The target is ClpS, the ATP-dependent Clp protease adapter protein from Actinomycetes: MSVAIAEPIARTDRLDDQDSTWTTVVWDDPVNLMDYVTMVFMRYFGYPRERATQLMIQVHNQGRATVAEGSKEEMEVAVHAMHGYGLQASVEKGGQE

The starting binder is a nanobody: QLQLVESGGGLVQAGGSLRLSCTASGFTTIMGWFRQGPGKEREFVASIIRYDGSAYYADSVKGRFTISRDNAKNTLYLQMNSLKSEDTAVYYCAAAIEGLFGEGPREEEYDYWGKGTRVTVSS

Predicted complex (target, then binder):
Amino acid sequence: MSVAIAEPIARTDRLDDQDSTWTTVVWDDPVNLMDYVTMVFMRYFGYPRERATQLMIQVHNQGRATVAEGSKEEMEVAVHAMHGYGLQASVEKGGQE
Amino acid sequence: QLQLVESGGGLVQAGGSLRLSCTASGFTTIMGWFRQGPGKEREFVASIIRYDGSAYYADSVKGRFTISRDNAKNTLYLQMNSLKSEDTAVYYCAAAIEGLFGEGPREEEYDYWGKGTRVTVSS
């Protein structure tokens, strides 16, 4: 009966403050060309070129950029996809950049 | 196969407001609205991206329409304010599951389409 109510939980879910958002962070790396990184952001996340370019420049200039936010599971999938494109990426709990 | 079902269309007086909804049967990366007025080609209205919520609008609707989405419910909304007779059209929800090169104005970037919901703005 683990599903009895929860409280109304509230779903612990709650409330948004518990796990309301997670992020995918992409890290700079010396191997991938800037145009390639831009194309990955356009292709996977659907960003228009201007936005994808801004994120790529942030990766290059600041060493990292937060490129997406959402549930933990969704961000883990995004990180796996970035790894498949050959980029370095990780999941971080949201609220911090 | 992803399905999109629009709702919320109807008859409204000029100057009025209406909210359209579109529920997707699954995950989408980009969702948007297009419309086709009588005797016209289908044209882009607005689009929104899942991962950062950025939204893009046709010039003819900027300032009057607001697109939004609720990712937990797979639902897209279009809040239409200050409606004009030229807004009369069938409004179509469109979506793509994977990101594609391009921006919301091009129909070719959207792989899935709803059947449309009719909006009539009377004077």
């Amino acid at each position: 009966m683990s599903v009895a109510i929860a409280e109304p939980i509230a779903r612990t879910d709650r409330l948004d403050d518990q796990d309301s958002t997670w992020t995918t962070v992409v890290w700079d790396d010396p191997v991938n060309l800037m145009d390639y990184v831009t194309m990955v952001f356009m292709r996977y996340f659907g960003y228009p070129r201007e936005r994808a370019t801004q994120l790529m420049i942030q990766v290059h200039n600041q060493g990292r950029a937060t490129v997406a936010e959402g549930s933990k599971e969704e961000m883990e999938v995004a990180v796996h996809a970035m790894h498949g494109y050959g980029l370095q990426a990780s999941v971080e709990k949201g609220g911090q950049e | 196969q992803l399905q999109l079902v629009e709702s919320g269309g109807g008859l409204v007086q000029a100057g009025g407001s209406l909210r359209l909804s579109c529920t997707a049967s699954g995950f989408t990366t980009i969702m948007g609205w297009f419309r086709q007025g009588p005797g016209k080609e289908r044209e882009f209205v607005a689009s929104i991206i899942r991962y950062d919520g950025s939204a893009y609008y046709a010039d003819s609707v900027k300032g009057r329409f607001t697109i939004s989405r609720d990712n937990a419910k797979n639902t897209l909304y279009l809040q239409m304010n200050s409606l004009k007779s030229e807004d009369t059209a069938v409004y179509y929800c469109a979506a793509a599951i994977e990101g594609l090169f391009g921006e919301g104005p091009r129909e070719e970037e959207y792989d899935y389409w709803g059947k449309g919901t009719r909006v009539t703005v009377s004077s």

The site on ClpS comprises helical residues M42 to F45, the G46–Y47–P48 loop, helical R49 and R51, strand residues V67 to E69, and helical E74 and M75. Both chains are numbered sequentially, with no antibody scheme. All structures here are computed, so read every effect on binding as a prediction and not a measurement.

Each step modifies the baseline, the best design so far. The first swaps binder L100→W, and the result is superior by the score. Leucine only grazes target M42 and R43, whereas tryptophan rests against target M39 and M42, whose flexible, nonpolar side chains probably suit a broad ring. The pose shifts: binder F101 trades target M42 for P48, which binder E103 leaves. W100 joins the baseline.

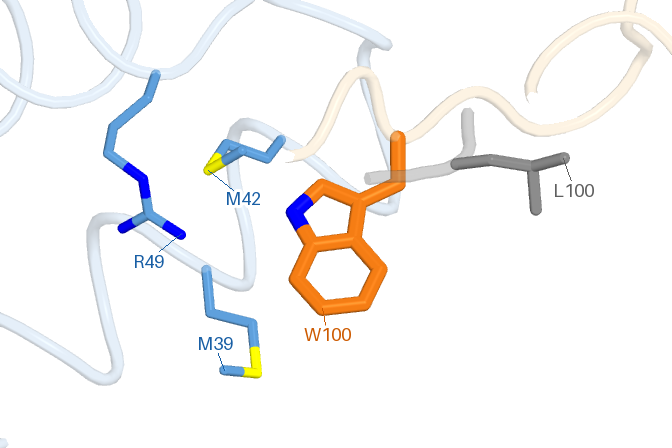
Binder L100→W, with the old side chain gray, the new one orange, and target M39, M42 and R49 blue. Throughout, dashed lines are the polar contacts of just the one model drawn; the description keeps to bonds found in a majority of the models.

Next, T29→S proves inferior by the score. Threonine brushes target Y44, F45 and G46, while serine, in a shifted pose, brushes only F45. The missing methyl group may help seat this edge of the binder.

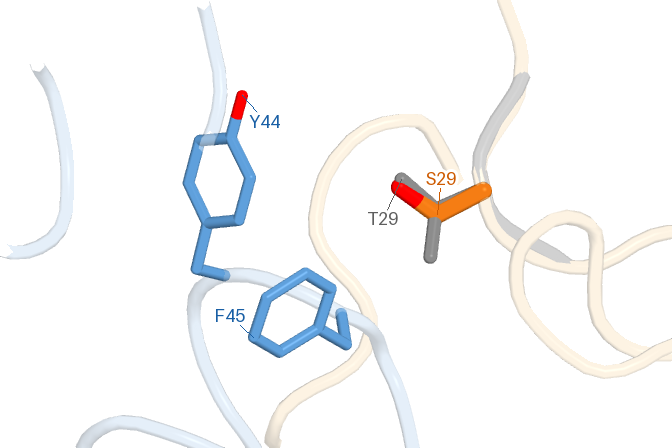
Binder T29→S beside target Y44 and F45.

Pairing I30→T with W100→G gives an inferior score. Binder position 30 loses its faint touch on target G46, and G100 merely skims G46 where tryptophan covered the two methionines. Binder F101 also leaves target P48. Losing the ring is a plausible cause, but the two swaps cannot be separated.

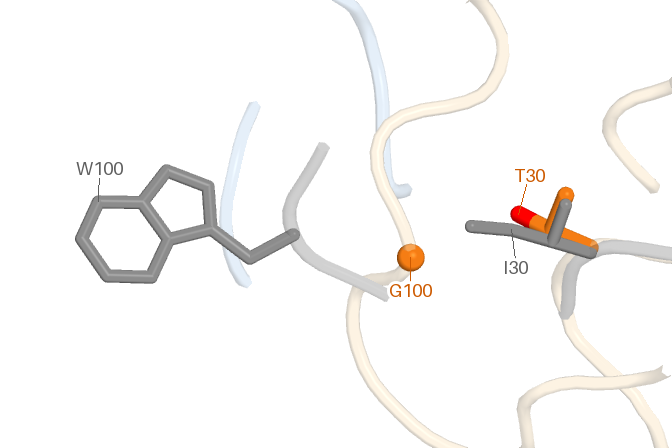
Binder I30→T and W100→G, with no target residue near enough to draw.

With I49→V, the design is inferior by the score. Valine still meets target Y47, but the pose moves, and binder R50 and F101 lose their packing against target E74 and P48, respectively. Trimming one carbon can apparently preserve a local contact while disturbing others.

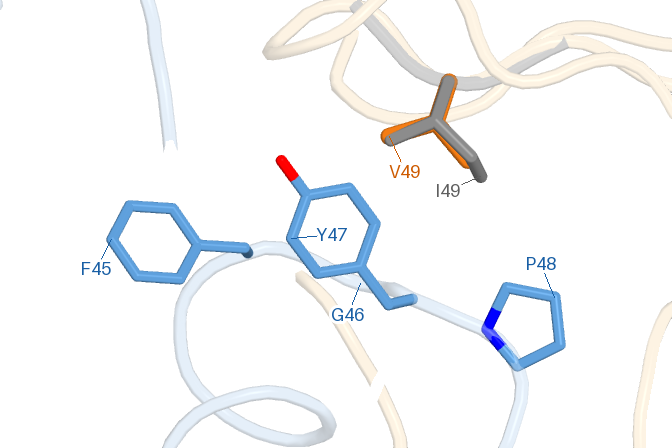
Binder I49→V beside target F45, G46, Y47 and P48.

The swap T29→I scores as superior. Isoleucine makes the same glancing contacts with target Y44, F45 and G46, so these do not explain the gain. As the pose adjusts, binder G99 gains a backbone hydrogen bond with target R43, while binder W100 leaves target M42 and binder F101 leaves target P48. The benefit may be indirect. The baseline now carries I29 and W100.

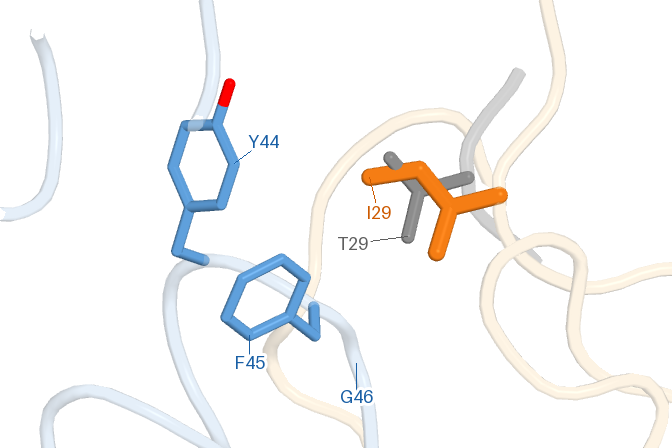
Binder T29→I beside target Y44, F45 and G46.

G99→L comes out far inferior by the score. Glycine bonds backbone to backbone with target R43, but the leucine variant cannot be placed reliably. With no side chain, glycine may allow a close approach or a loop shape that larger residues resist.

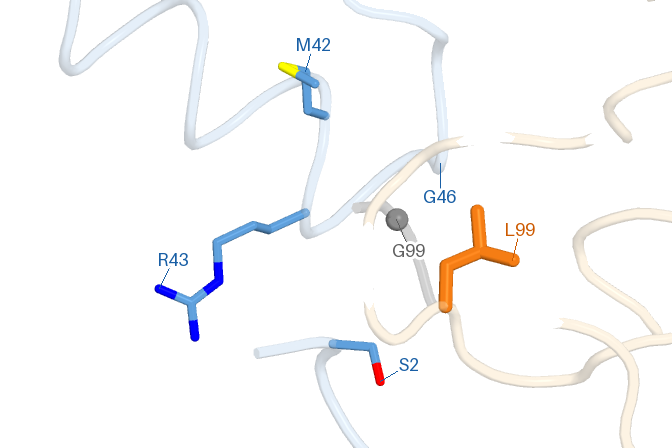
Binder G99→L near target M42, R43 and G46.

Together, Y51→F and Y56→F make a design that is far inferior by the score. Binder F51 keeps target F45, A68 and the backbone bond to E69, but exchanges target E74 for M75. Binder F56 still lies against target P48. Each swap removes only a hydroxyl, suggesting that at least one of those polar groups matters.

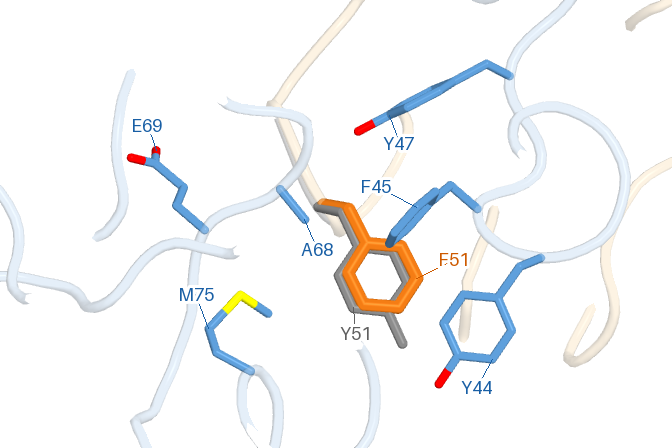
Binder Y51→F among target F45, A68, E69 and M75.

For Y51→D, the score is far inferior. Tyrosine lies against target F45, A68 and E74 and bonds to the E69 backbone, whereas the aspartate variant has no dependable pose. A short acid probably cannot fill the ring's space, and it would bring negative charge near the target's glutamates.

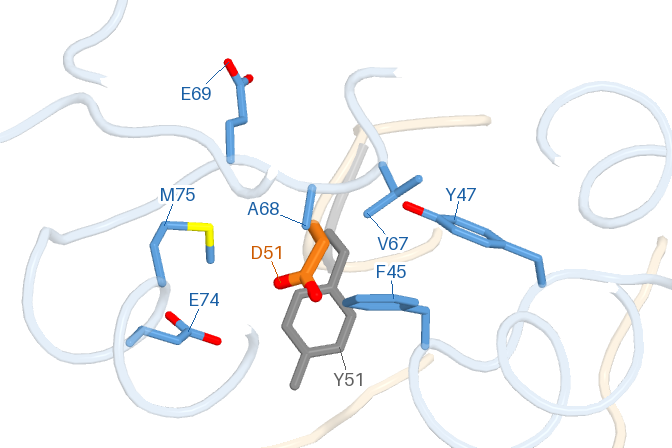
Binder Y51→D, overlaid on the baseline pose, with target F45, A68, E69 and E74.

The step I30→H is inferior by the score. Histidine keeps isoleucine's contact with target G46 and adds a hydrogen bond to its backbone. In the shifted pose, binder Y51 reaches target Y47 and binder W100 reaches target M42, but binder G99 loses its bond to target R43. That loss may outweigh the additions: more contacts need not mean better predicted binding.

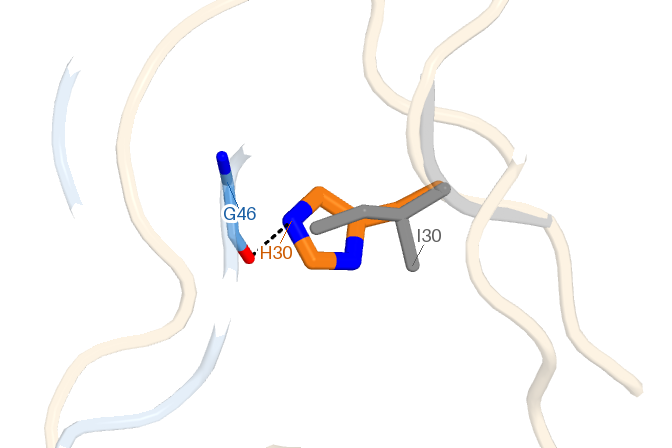
Binder I30→H beside target G46.

Combining I49→V and Y51→I yields a far inferior score. In the baseline, binder I49 sits against target Y47 and P48, and binder Y51 spans target F45, A68 and E74. The variant has no trustworthy placement, perhaps because two neighboring supports shrink at once.

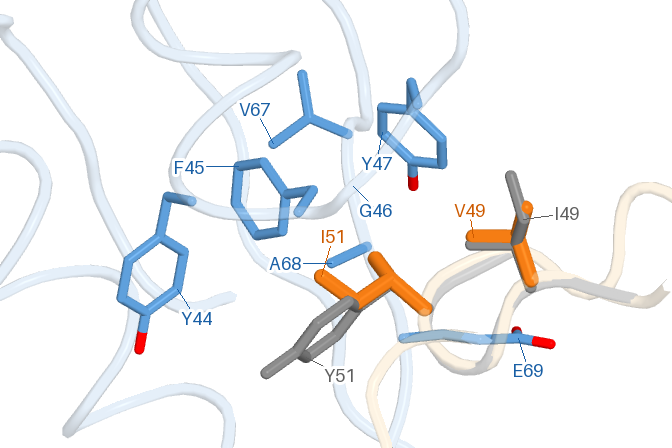
Binder I49→V and Y51→I, overlaid on the baseline pose, with target F45, Y47, A68 and E69.

By the score, G99→H is far inferior. Histidine hydrogen-bonds to the backbone of target R43, as glycine did, and also leans on that residue as the pose shifts. These contacts do not explain the drop, though it fits the idea that the loop needs glycine's small size or flexibility.

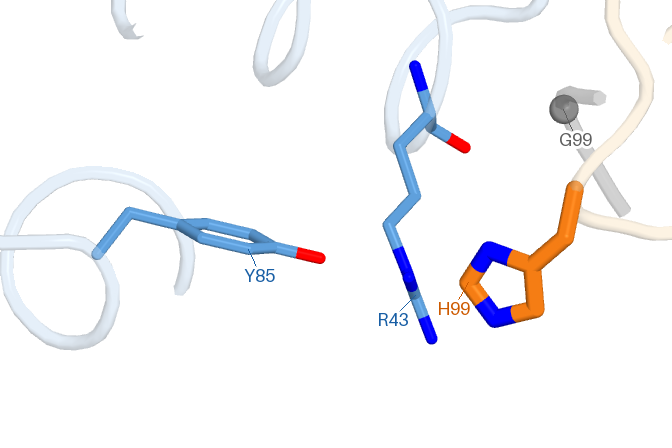
Binder G99→H with target R43 and Y85.

The pair I49→D and F101→V is far inferior by the score. Before the swaps, binder I49 rests on target Y47 and P48, while binder F101 has no consistent partner. Afterward, the binder cannot be positioned with confidence. Pressing a charge against those two rings is probably costly, although the valine may also contribute.

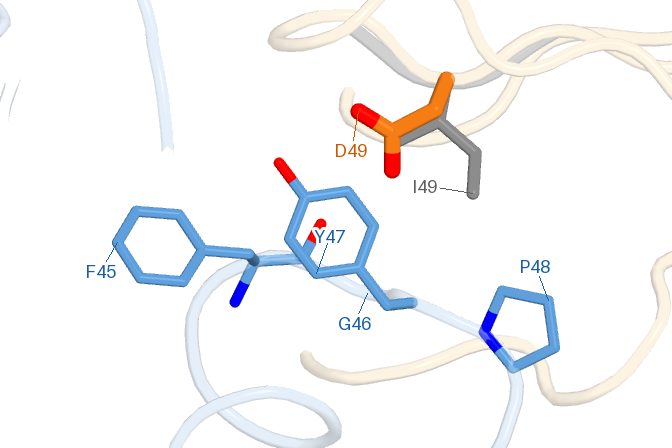
Binder I49→D, overlaid on the baseline pose, with target F45, G46, Y47 and P48.

Swapping Y51→R leaves the design far inferior by the score. No reliable pose emerges to compare with tyrosine's fit against target F45, A68 and E74. Arginine might seem a good partner for the nearby glutamates, but this patch appears to prefer tyrosine's ring to either charge.

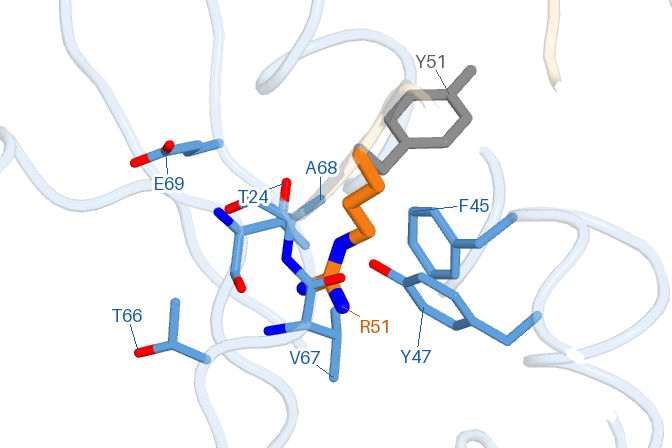
Binder Y51→R, overlaid on the baseline pose, with target F45, Y47, A68 and E69.

Making I29→A alongside I49→F produces a far inferior score. The two isoleucines respectively skim target Y44 to G46 and lie against target Y47 and P48, but the variant's placement is too uncertain to assign contacts. Alanine may offer too little surface, or phenylalanine may crowd the target's loop; this step cannot tell which.

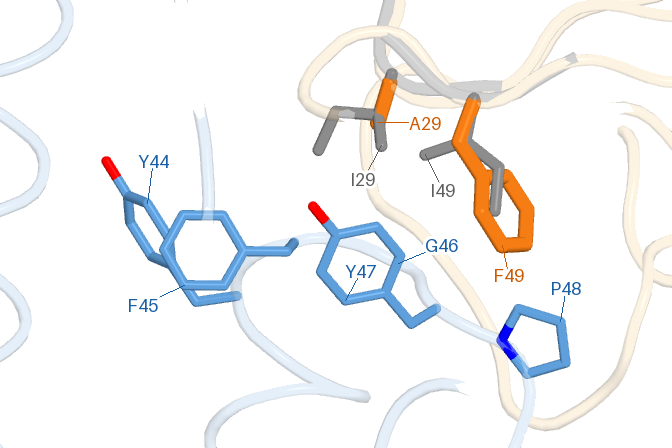
Binder I29→A and I49→F, overlaid on the baseline pose, with target Y44, F45, G46, Y47 and P48.

With F101→Y and R106→E, the design is superior by the score. Where phenylalanine has no lasting contact, tyrosine lies along target R43 and hydrogen-bonds to it, a natural pairing of a polar ring with arginine's flat, charged tip. The pose shifts, and binder W100 settles against target G46 and bonds to its backbone. Binder position 106 has no regular partner before or after. The contacts point to tyrosine, but an effect of the charge reversal cannot be excluded. Y101 and E106 join I29 and W100 in the baseline.

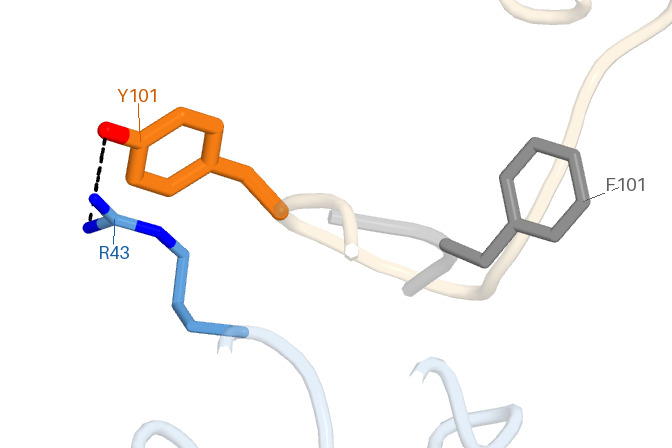
Binder F101→Y beside target R43.

D52→L with G99→L turns out far inferior by the score. Binder D52 touches target Y47 and forms a salt bridge with target R51. Leucine gives up that bridge and, in a different pose, meets target A10, G46 and Y47. Binder L99 keeps the backbone bond to target R43 and presses against R43 and G46. The lost charge pair may hurt, but G99→L alone is already far inferior in an earlier step, so the cost at position 52 is uncertain.

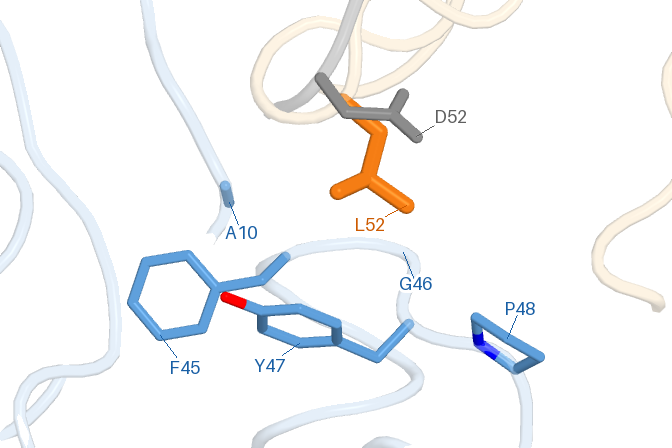
Binder D52→L among target A10, F45, G46, Y47 and P48.

The best design overall carries T29→I, L100→W, F101→Y and R106→E. It is far superior to the start by the score, and its interface is predicted with moderate confidence.

Its sequence is: QLQLVESGGGLVQAGGSLRLSCTASGFTIIMGWFRQGPGKEREFVASIIRYDGSAYYADSVKGRFTISRDNAKNTLYLQMNSLKSEDTAVYYCAAAIEGWYGEGPEEEEYDYWGKGTRVTVSS

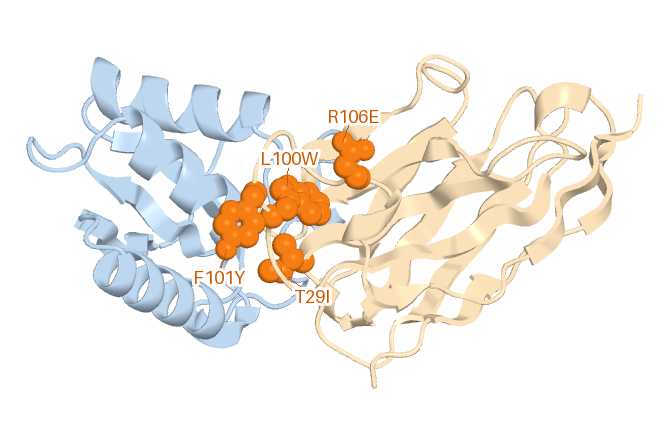
The final complex, with ClpS pale blue, the nanobody pale orange, and the side chains that differ from the start as orange spheres.

Against ClpS, the predictions favor a binder that surrounds the target's F45 to P48 stretch with closely fitted side chains. Binder Y51 appears central, lying against target F45, A68, E74 and M75 and bonding to the E69 backbone. Isoleucine is preferred at binder 49, against target Y47, at binder 30, against target G46, and at the lightly touching position 29. Binder Y56 covers target P48. Along the target's helix, the favored pattern is glycine at binder 99, bonded to the backbone of target R43, followed by two rings able to form hydrogen bonds: W100 at target M42 and G46, and Y101 at target R43. Modeled salt bridges join binder R50, D52 and E103 to target E74, R51 and R49, respectively, though none is tested alone.

The predictions argue against bulk at binder 99, charge or loss of the ring at 51, and shortening 49. Paired swaps also caution against an acid or a ring at 49, and against removing both hydroxyls from 51 and 56.